Mutations in an antibody Fv against an Rrf2 family transcriptional regulator

Target, an Rrf2 family transcriptional regulator from unclassified Candidatus Omnitrophota (residues unprefixed): MRISAKIDYACRALLELSLHWPNHAPLQINTIAQNRQIPHKFLTQILIHLKQLGYVRSMRGKSGGYLLVRAPRNINLREVVQSFSDTGNDYDTKQKNKTDTFTSIWQEIEEETFKAMQSMTFEEIIKRESALHNVAMFAI

Starting Fv (heavy chain H:, light chain L:, each numbered sequentially): VH: DVQLQESGPSLVKPSQTLSLTCSVTGDSITGSVWSWIRKFPGNRLEYMGFVKWNGEIFYNPSLKSRISITRDTSKNQYYLDLNSVTTEDTATYYCANDGGEYWGQGTLVTVSA VL: DIVLTQSPATLSVTPGNSVSLSCRASQSIDQILHWYQQKSHESPRLLIKYADIRVSGIPSRFSGSGSGTDFTLSINSVETEDFGMYFCQQSLTPNTTFGGGTKLEIK

Predicted complex (target, then binder):
Amino acid sequence: MRISAKIDYACRALLELSLHWPNHAPLQINTIAQNRQIPHKFLTQILIHLKQLGYVRSMRGKSGGYLLVRAPRNINLREVVQSFSDTGNDYDTKQKNKTDTFTSIWQEIEEETFKAMQSMTFEEIIKRESALHNVAMFAI
Amino acid sequence: DVQLQESGPSLVKPSQTLSLTCSVTGDSITGSVWSWIRKFPGNRLEYMGFVKWNGEIFYNPSLKSRISITRDTSKNQYYLDLNSVTTEDTATYYCANDGGEYWGQGTLVTVSA
Amino acid sequence: DIVLTQSPATLSVTPGNSVSLSCRASQSIDQILHWYQQKSHESPRLLIKYADIRVSGIPSRFSGSGSGTDFTLSINSVETEDFGMYFCQQSLTPNTTFGGGTKLEIK
Repeated sequence: MRISAKIDYACRALLELSLHWPNHAPLQINTIAQNRQIPHKFLTQILIHLKQLGYVRSMRGKSGGYLLVRAPRNINLREVVQSFSDTGNDYDTKQKNKTDTFTSIWQEIEEETFKAMQSMTFEEIIKRESALHNVAMFAI
Repeated sequence: DVQLQESGPSLVKPSQTLSLTCSVTGDSITGSVWSWIRKFPGNRLEYMGFVKWNGEIFYNPSLKSRISITRDTSKNQYYLDLNSVTTEDTATYYCANDGGEYWGQGTLVTVSA
Repeated sequence: DIVLTQSPATLSVTPGNSVSLSCRASQSIDQILHWYQQKSHESPRLLIKYADIRVSGIPSRFSGSGSGTDFTLSINSVETEDFGMYFCQQSLTPNTTFGGGTKLEIK
């Protein structure tokens, strides 16, 4: 499994949106791009795709921008990676060679990877982001 | 399933501090934003404030000098302290997540001598 | 503060008929307006978020519309379990505010 730049930028955009959950105001694209160092042209396409997938909603007007419409605990890395992955047309035709010992081993490793990604929600990613920046985890 | 439960005294005397606890089960309080809301007699709702996963707080300006919201992440609880209460603070107090998807059952607190 | 004005204060309806509840904001809040139902002795229940997004599990007879300052909650073919209080809430600013409510009652 490979993590493309597009997938990485999509995860960064979702992290920024998740950090503002629950959305008290829409995030403008320039704010997301600046805060997460995402090239603006990639971010535009990523946000359109996230909207099509039902992760975000765009708001028009002077106070416009993007809002997360799914709680961060309901978004995980497996679904984001799969939604942005180019699975290739038919290069996954290895089904013909399923009796090979290493084919079975690699499939098992791949499934364990997907299980790990499924358990990695954006709620968990927020917690890791907070710990990395030494933010207090409880109020004074 | 996420569940919230308010607990605390149902009767508080004027000038004392109203102290409530919200116990959260089914989710960690370090991953979301948690609020206190109260409903006065006559069905008026007032947003009191929130605490975020990183400990950032917001207080309704009308309560700013009297309100404190804190949390204990090891107990998965967050708290409301409202100082110097008067009879006008008599209300049903709710804890909720900030999106309003999950609410506690509410606890009526009466302020009277 | 952003003031939300709900009208009417009370709305009497025969079950099976349709109704619309109004919420007006004192300034533009784009679509950052949410609708709640509260029945007697119950906690508020989120129905609609961001003006027109129905929450999972909410019956399709509930719908929301509006942007800017004028918002509507519509209930098609009101059922007996729909009677109670309805509140709008804006969350454009951290100082979140609620409307005064509309009581939906049986005619």

All structures and binding outcomes described here were computed, not measured.

Step 1. L:Y50T + L:I53S was predicted to impair binding relative to the starting design, which remained the reference. Neither CDR-L2 residue had held a steady target contact, and the variant could not be placed reliably, so the contacts offered no explanation.

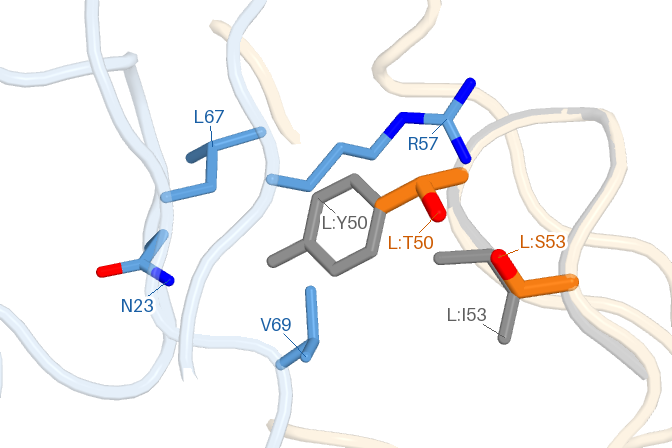
L:Y50T + L:I53S overlaid on the reference pose near R57 and V69, with old side chains gray, new ones orange and target residues blue. The close-ups each come from a single predicted structure, whose polar contacts are dashed; the text counts only contacts that most of the models share.

Step 2. With H:V51L + H:D98R + L:L92P, predicted binding was weaker, and the reference stood. Of the three original residues, only H:D98 in CDR-H3 had even grazed the target, at P22. The variant's pose was uncertain, leaving the cause unresolved.

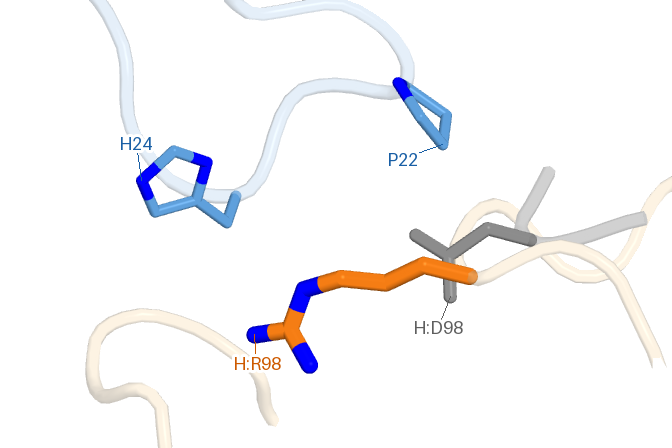
H:D98R with target P22 and H24.

Step 3. H:W34L + L:Q31F was predicted to boost binding greatly and became the reference. In CDR-L1, L:Q31 had made no steady contact, whereas L:F31 lay against the strand residues R57, S58, M59 and L67, a largely nonpolar surface plausibly suited to a ring. The pose shifted: L:D30 reached M59, L:I53 reached V69 and L:Y50 formed a backbone hydrogen bond to R57, while H:W53 left W21. H:L34 made no steady contact, though an indirect contribution remained possible.

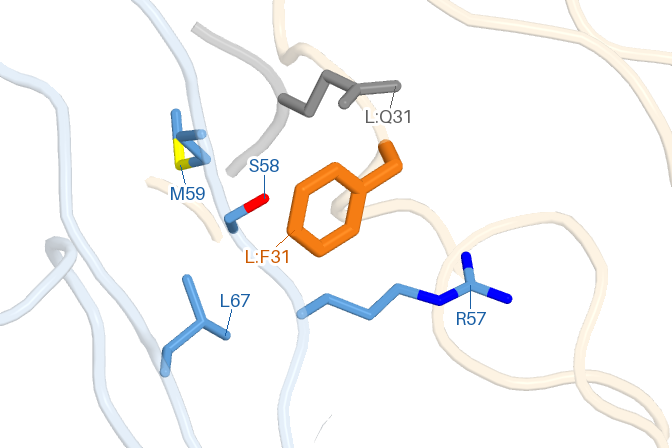
L:Q31F with target R57, S58, M59 and L67.

Step 4. H:K52T + H:W53N was expected to reduce affinity sharply and was discarded. In CDR-H2, H:W53 had rested on the helical residues L19 and I126, and H:K52 had brushed H20 and W21. No reliable pose emerged, but two small polar side chains probably could not replace the indole's hydrophobic cover.

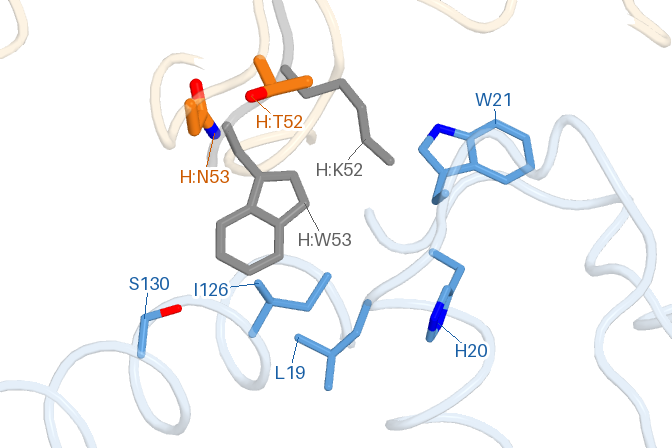
H:K52T + H:W53N overlaid on the reference pose near L19, H20, W21 and I126.

Step 5. Predicted binding was stronger with H:V33Y + H:G100D + L:N95H, and all three were carried forward. H:Y33 in CDR-H1 packed against P22, as valine had, while the other two positions still lacked steady contacts. Elsewhere, H:W53 gained a hydrogen bond to the L19 backbone, H:V2 met R73 and H:D98 met A71, although H:S28 lost its hydrogen bond to K127. No single mutation could be credited.

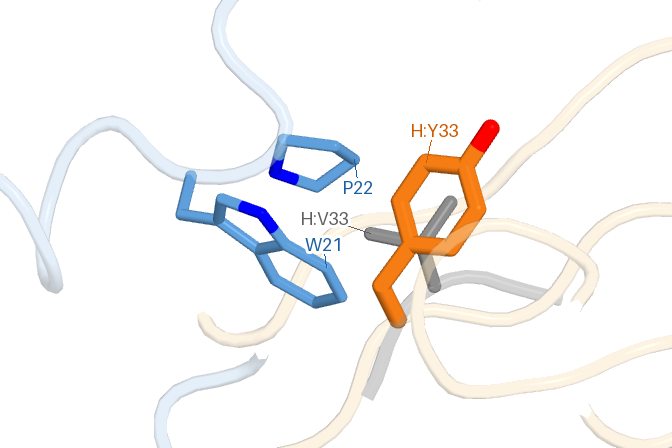
H:V33Y with target W21 and P22.

Step 6. L:Y50V was predicted to diminish binding severely and was rejected. The tyrosine had covered V69 and made a backbone hydrogen bond to R57; with valine, the complex could not be modelled confidently. A short, branched side chain presumably lacked the reach to hold this part of CDR-L2 against the target.

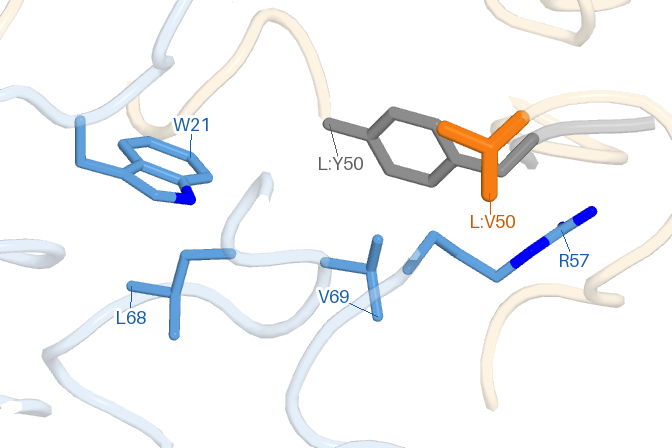
L:Y50V with target R57, L68 and V69.

Step 7. L:I32V was expected to enhance affinity and gave a new reference. Both side chains made only glancing contact with M59 and L67, but L:I53 now packed against R57. Removing a methyl group may have let the light chain settle more closely.

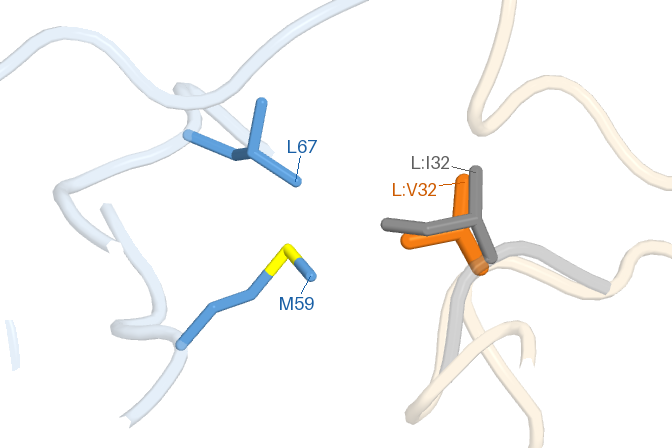
L:I32V with target M59 and L67.

Step 8. H:G31P + L:F31E made predicted binding much weaker and was dropped. H:G31 had skirted E123, I126 and K127, while L:F31 had covered the patch around M59 and L67. The variant had no dependable pose. Either a charge on that nonpolar patch or a proline constraining CDR-H1 could have been responsible.

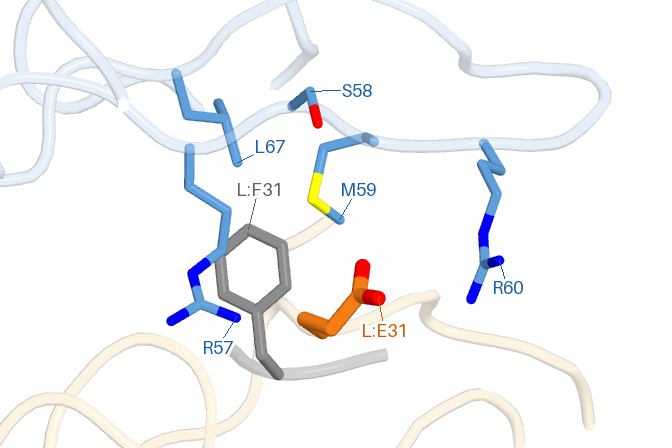
L:F31E with target R57, S58, M59 and L67.

Step 9. L:D30F was predicted to impair binding substantially, leaving the reference unchanged. Phenylalanine packed on M59 just as aspartate had. In the heavy chain, however, H:D27 lost its salt bridge to K127, along with its proximity to the like-charged E123, and H:V2 left R73, while H:T30 met K127. These distant changes suggested a disturbed overall fit.

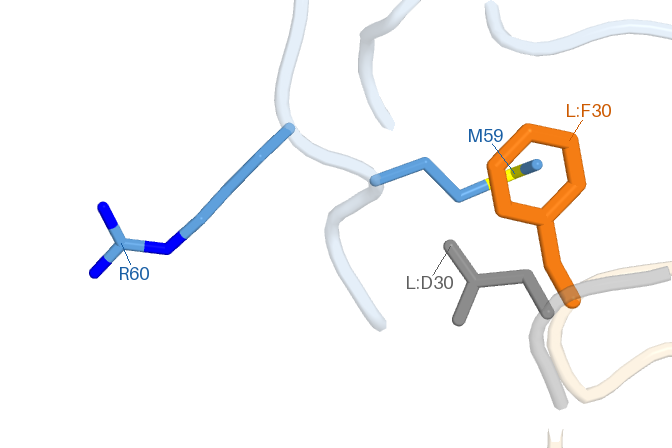
L:D30F with target M59 and R60.

Step 10. With H:S32T, predicted binding was weaker, so serine stayed. Its hydrogen bond from CDR-H1 to E123 gave way to a marginal contact, and both the H:D27–K127 salt bridge and the H:V2–R73 contact disappeared. The added methyl group may have kept the hydroxyl from its favored position.

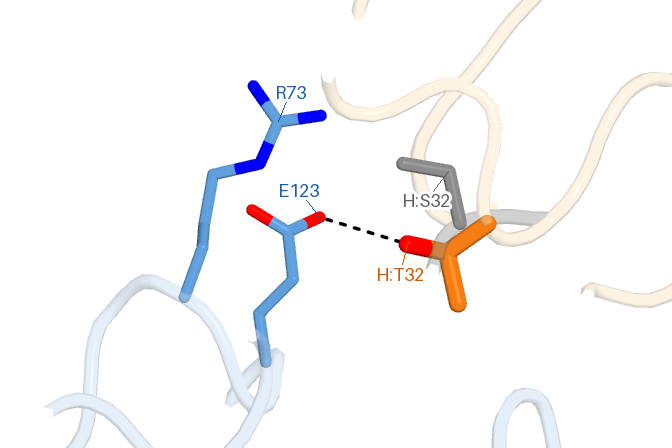
H:S32T with target R73 and E123.

Step 11. H:Y102E + L:D30G was expected to reduce affinity and was not kept. In CDR-H3, H:E102 formed a salt bridge with R73, which tyrosine had only skimmed. However, L:G30 gave up most of the contact with M59, and H:V2 left R73. The new charge pair apparently did not offset the losses.

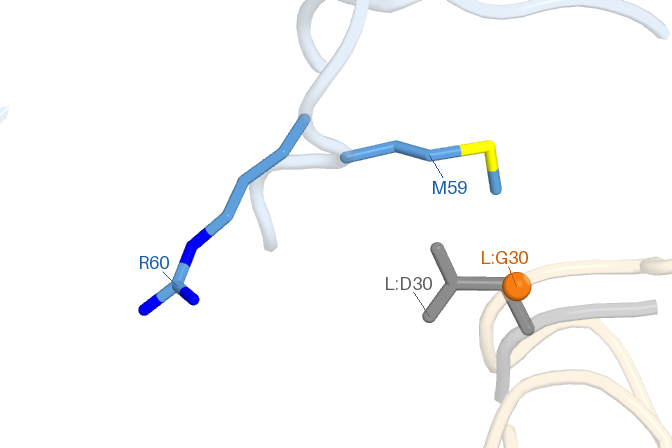
L:D30G with target M59 and R60.

Step 12. H:G99M + L:P94S was predicted to improve binding and became the reference. Glycine had scarcely reached W21 and P22, whereas H:M99 packed against both, its flexible nonpolar chain plausibly suiting their rings. Neighboring H:D100 gained a hydrogen bond to W21 and contacts with A71 and R73, as H:D98 lost its salt bridge to R73 and H:V2 withdrew. In CDR-L3, L:S94 retained little of proline's contact with H24.

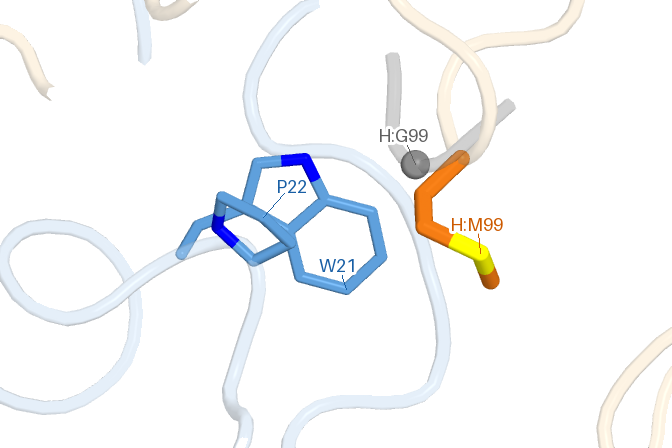
H:G99M with target W21 and P22.

Step 13. Under the double reversion H:D100G + L:S94P, predicted binding was far weaker, and the reference was retained. Glycine forfeited the aspartate's salt bridge to R73, hydrogen bond to W21 and contact with A71; H:N97 also lost its hydrogen bond to R73. L:P94 regained H24 and H:D98 again paired with R73, apparently without compensating. H:D100 thus seemed valuable despite lying near the like-charged E123, though it was not tested alone.

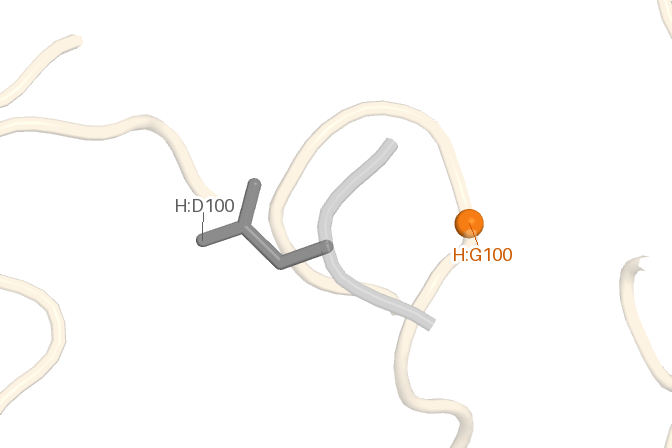
H:D100G, with the old binder overlaid on the new pose and no target residue close enough to be drawn.

Step 14. H:D27Y + L:D30M was predicted to diminish binding markedly and was set aside. Tyrosine packed against R73 and E123, removing a like-charge pairing but also the salt bridge to K127. L:M30 kept the M59 contact, yet L:L92 lost it, H:M99 left P22 and H:N97 lost its bond to R73. Either mutation could have loosened the interface.

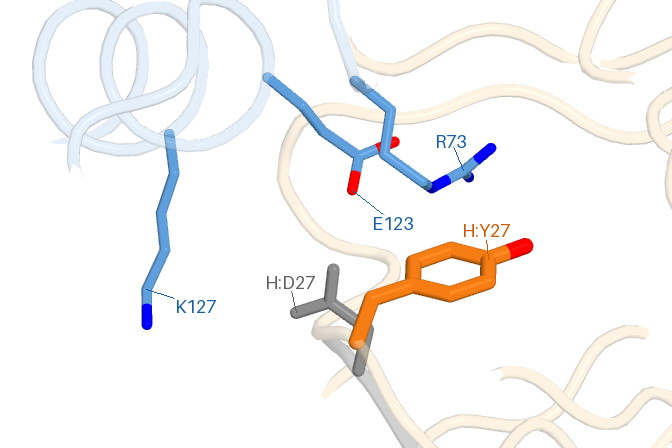
H:D27Y with target R73, E123 and K127.

Step 15. Reverting with H:Y33V + L:F31Q was expected to reduce affinity greatly, so both aromatic residues stayed. Valine kept P22 but not W21, and glutamine traded packing on R57, M59 and L67 for a hydrogen bond to R57. The pose shifted, breaking the H:D27–K127, H:W53–L19 and H:N97–R73 polar links. New contacts from H:K52 to P22 and H:D98 to R73 seemed poor substitutes.

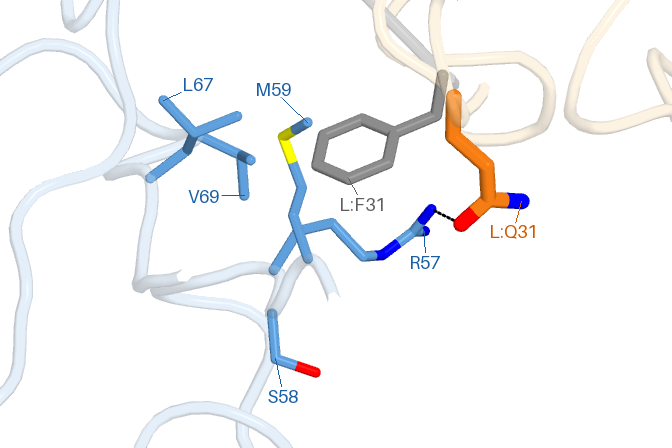
L:F31Q with target R57, M59 and L67.

Step 16. H:Y33H was predicted to impair binding and was not adopted. Like valine, histidine reached P22 but not W21. H:N97 also lost its bond to R73, and H:D100 left A71. Spanning both target residues appeared to require tyrosine's longer side chain.

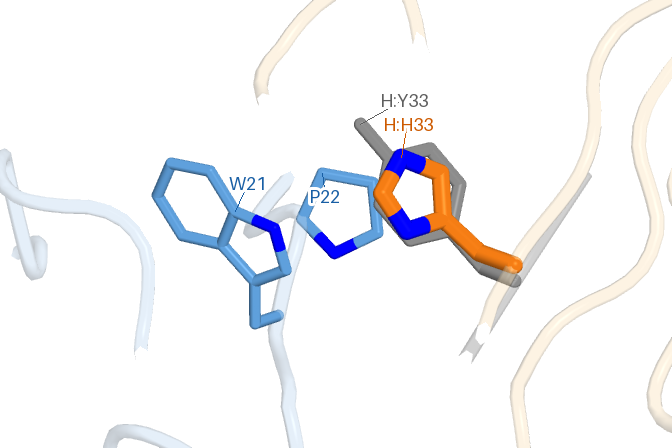
H:Y33H with target W21 and P22.

The best design was the reference from step 12, with a confidently modelled interface and predicted binding far stronger than at the start. It carried H:V33Y + H:W34L + H:G99M + H:G100D + L:Q31F + L:I32V + L:P94S + L:N95H.

Final Fv: VH: DVQLQESGPSLVKPSQTLSLTCSVTGDSITGSYLSWIRKFPGNRLEYMGFVKWNGEIFYNPSLKSRISITRDTSKNQYYLDLNSVTTEDTATYYCANDMDEYWGQGTLVTVSA VL: DIVLTQSPATLSVTPGNSVSLSCRASQSIDFVLHWYQQKSHESPRLLIKYADIRVSGIPSRFSGSGSGTDFTLSINSVETEDFGMYFCQQSLTSHTTFGGGTKLEIK

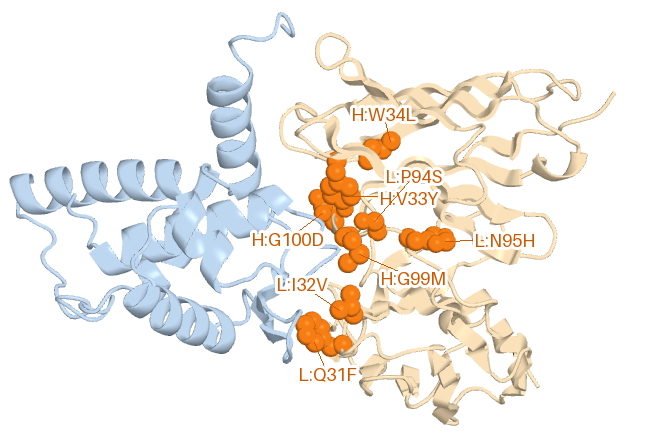
The final complex, with the target pale blue, the binder pale orange and side chains that differ from the start shown as orange spheres.

Overall, the predictions favored large aromatic or nonpolar side chains at three places: L:F31 and L:Y50 on the surface formed by R57, M59, L67 and V69; H:Y33 and H:M99 on the W21–P22 loop; and H:W53 against L19, I126 and S130. Around these, they favored carboxylates at H:D100 and H:D27, paired with R73 and K127, and small residues at H:S32 (finally hydrogen-bonded to R73) and L:V32. Aspartate at L:30, beside M59, fared better than every variant that replaced it. The changes to avoid were shrinking the aromatic residues or making them more polar, removing those carboxylates, and adding bulk at H:32 or L:30. Several of these preferences rested on combined mutations, with the firmest single-mutation evidence at L:Y50, L:D30, L:V32, H:S32 and H:Y33.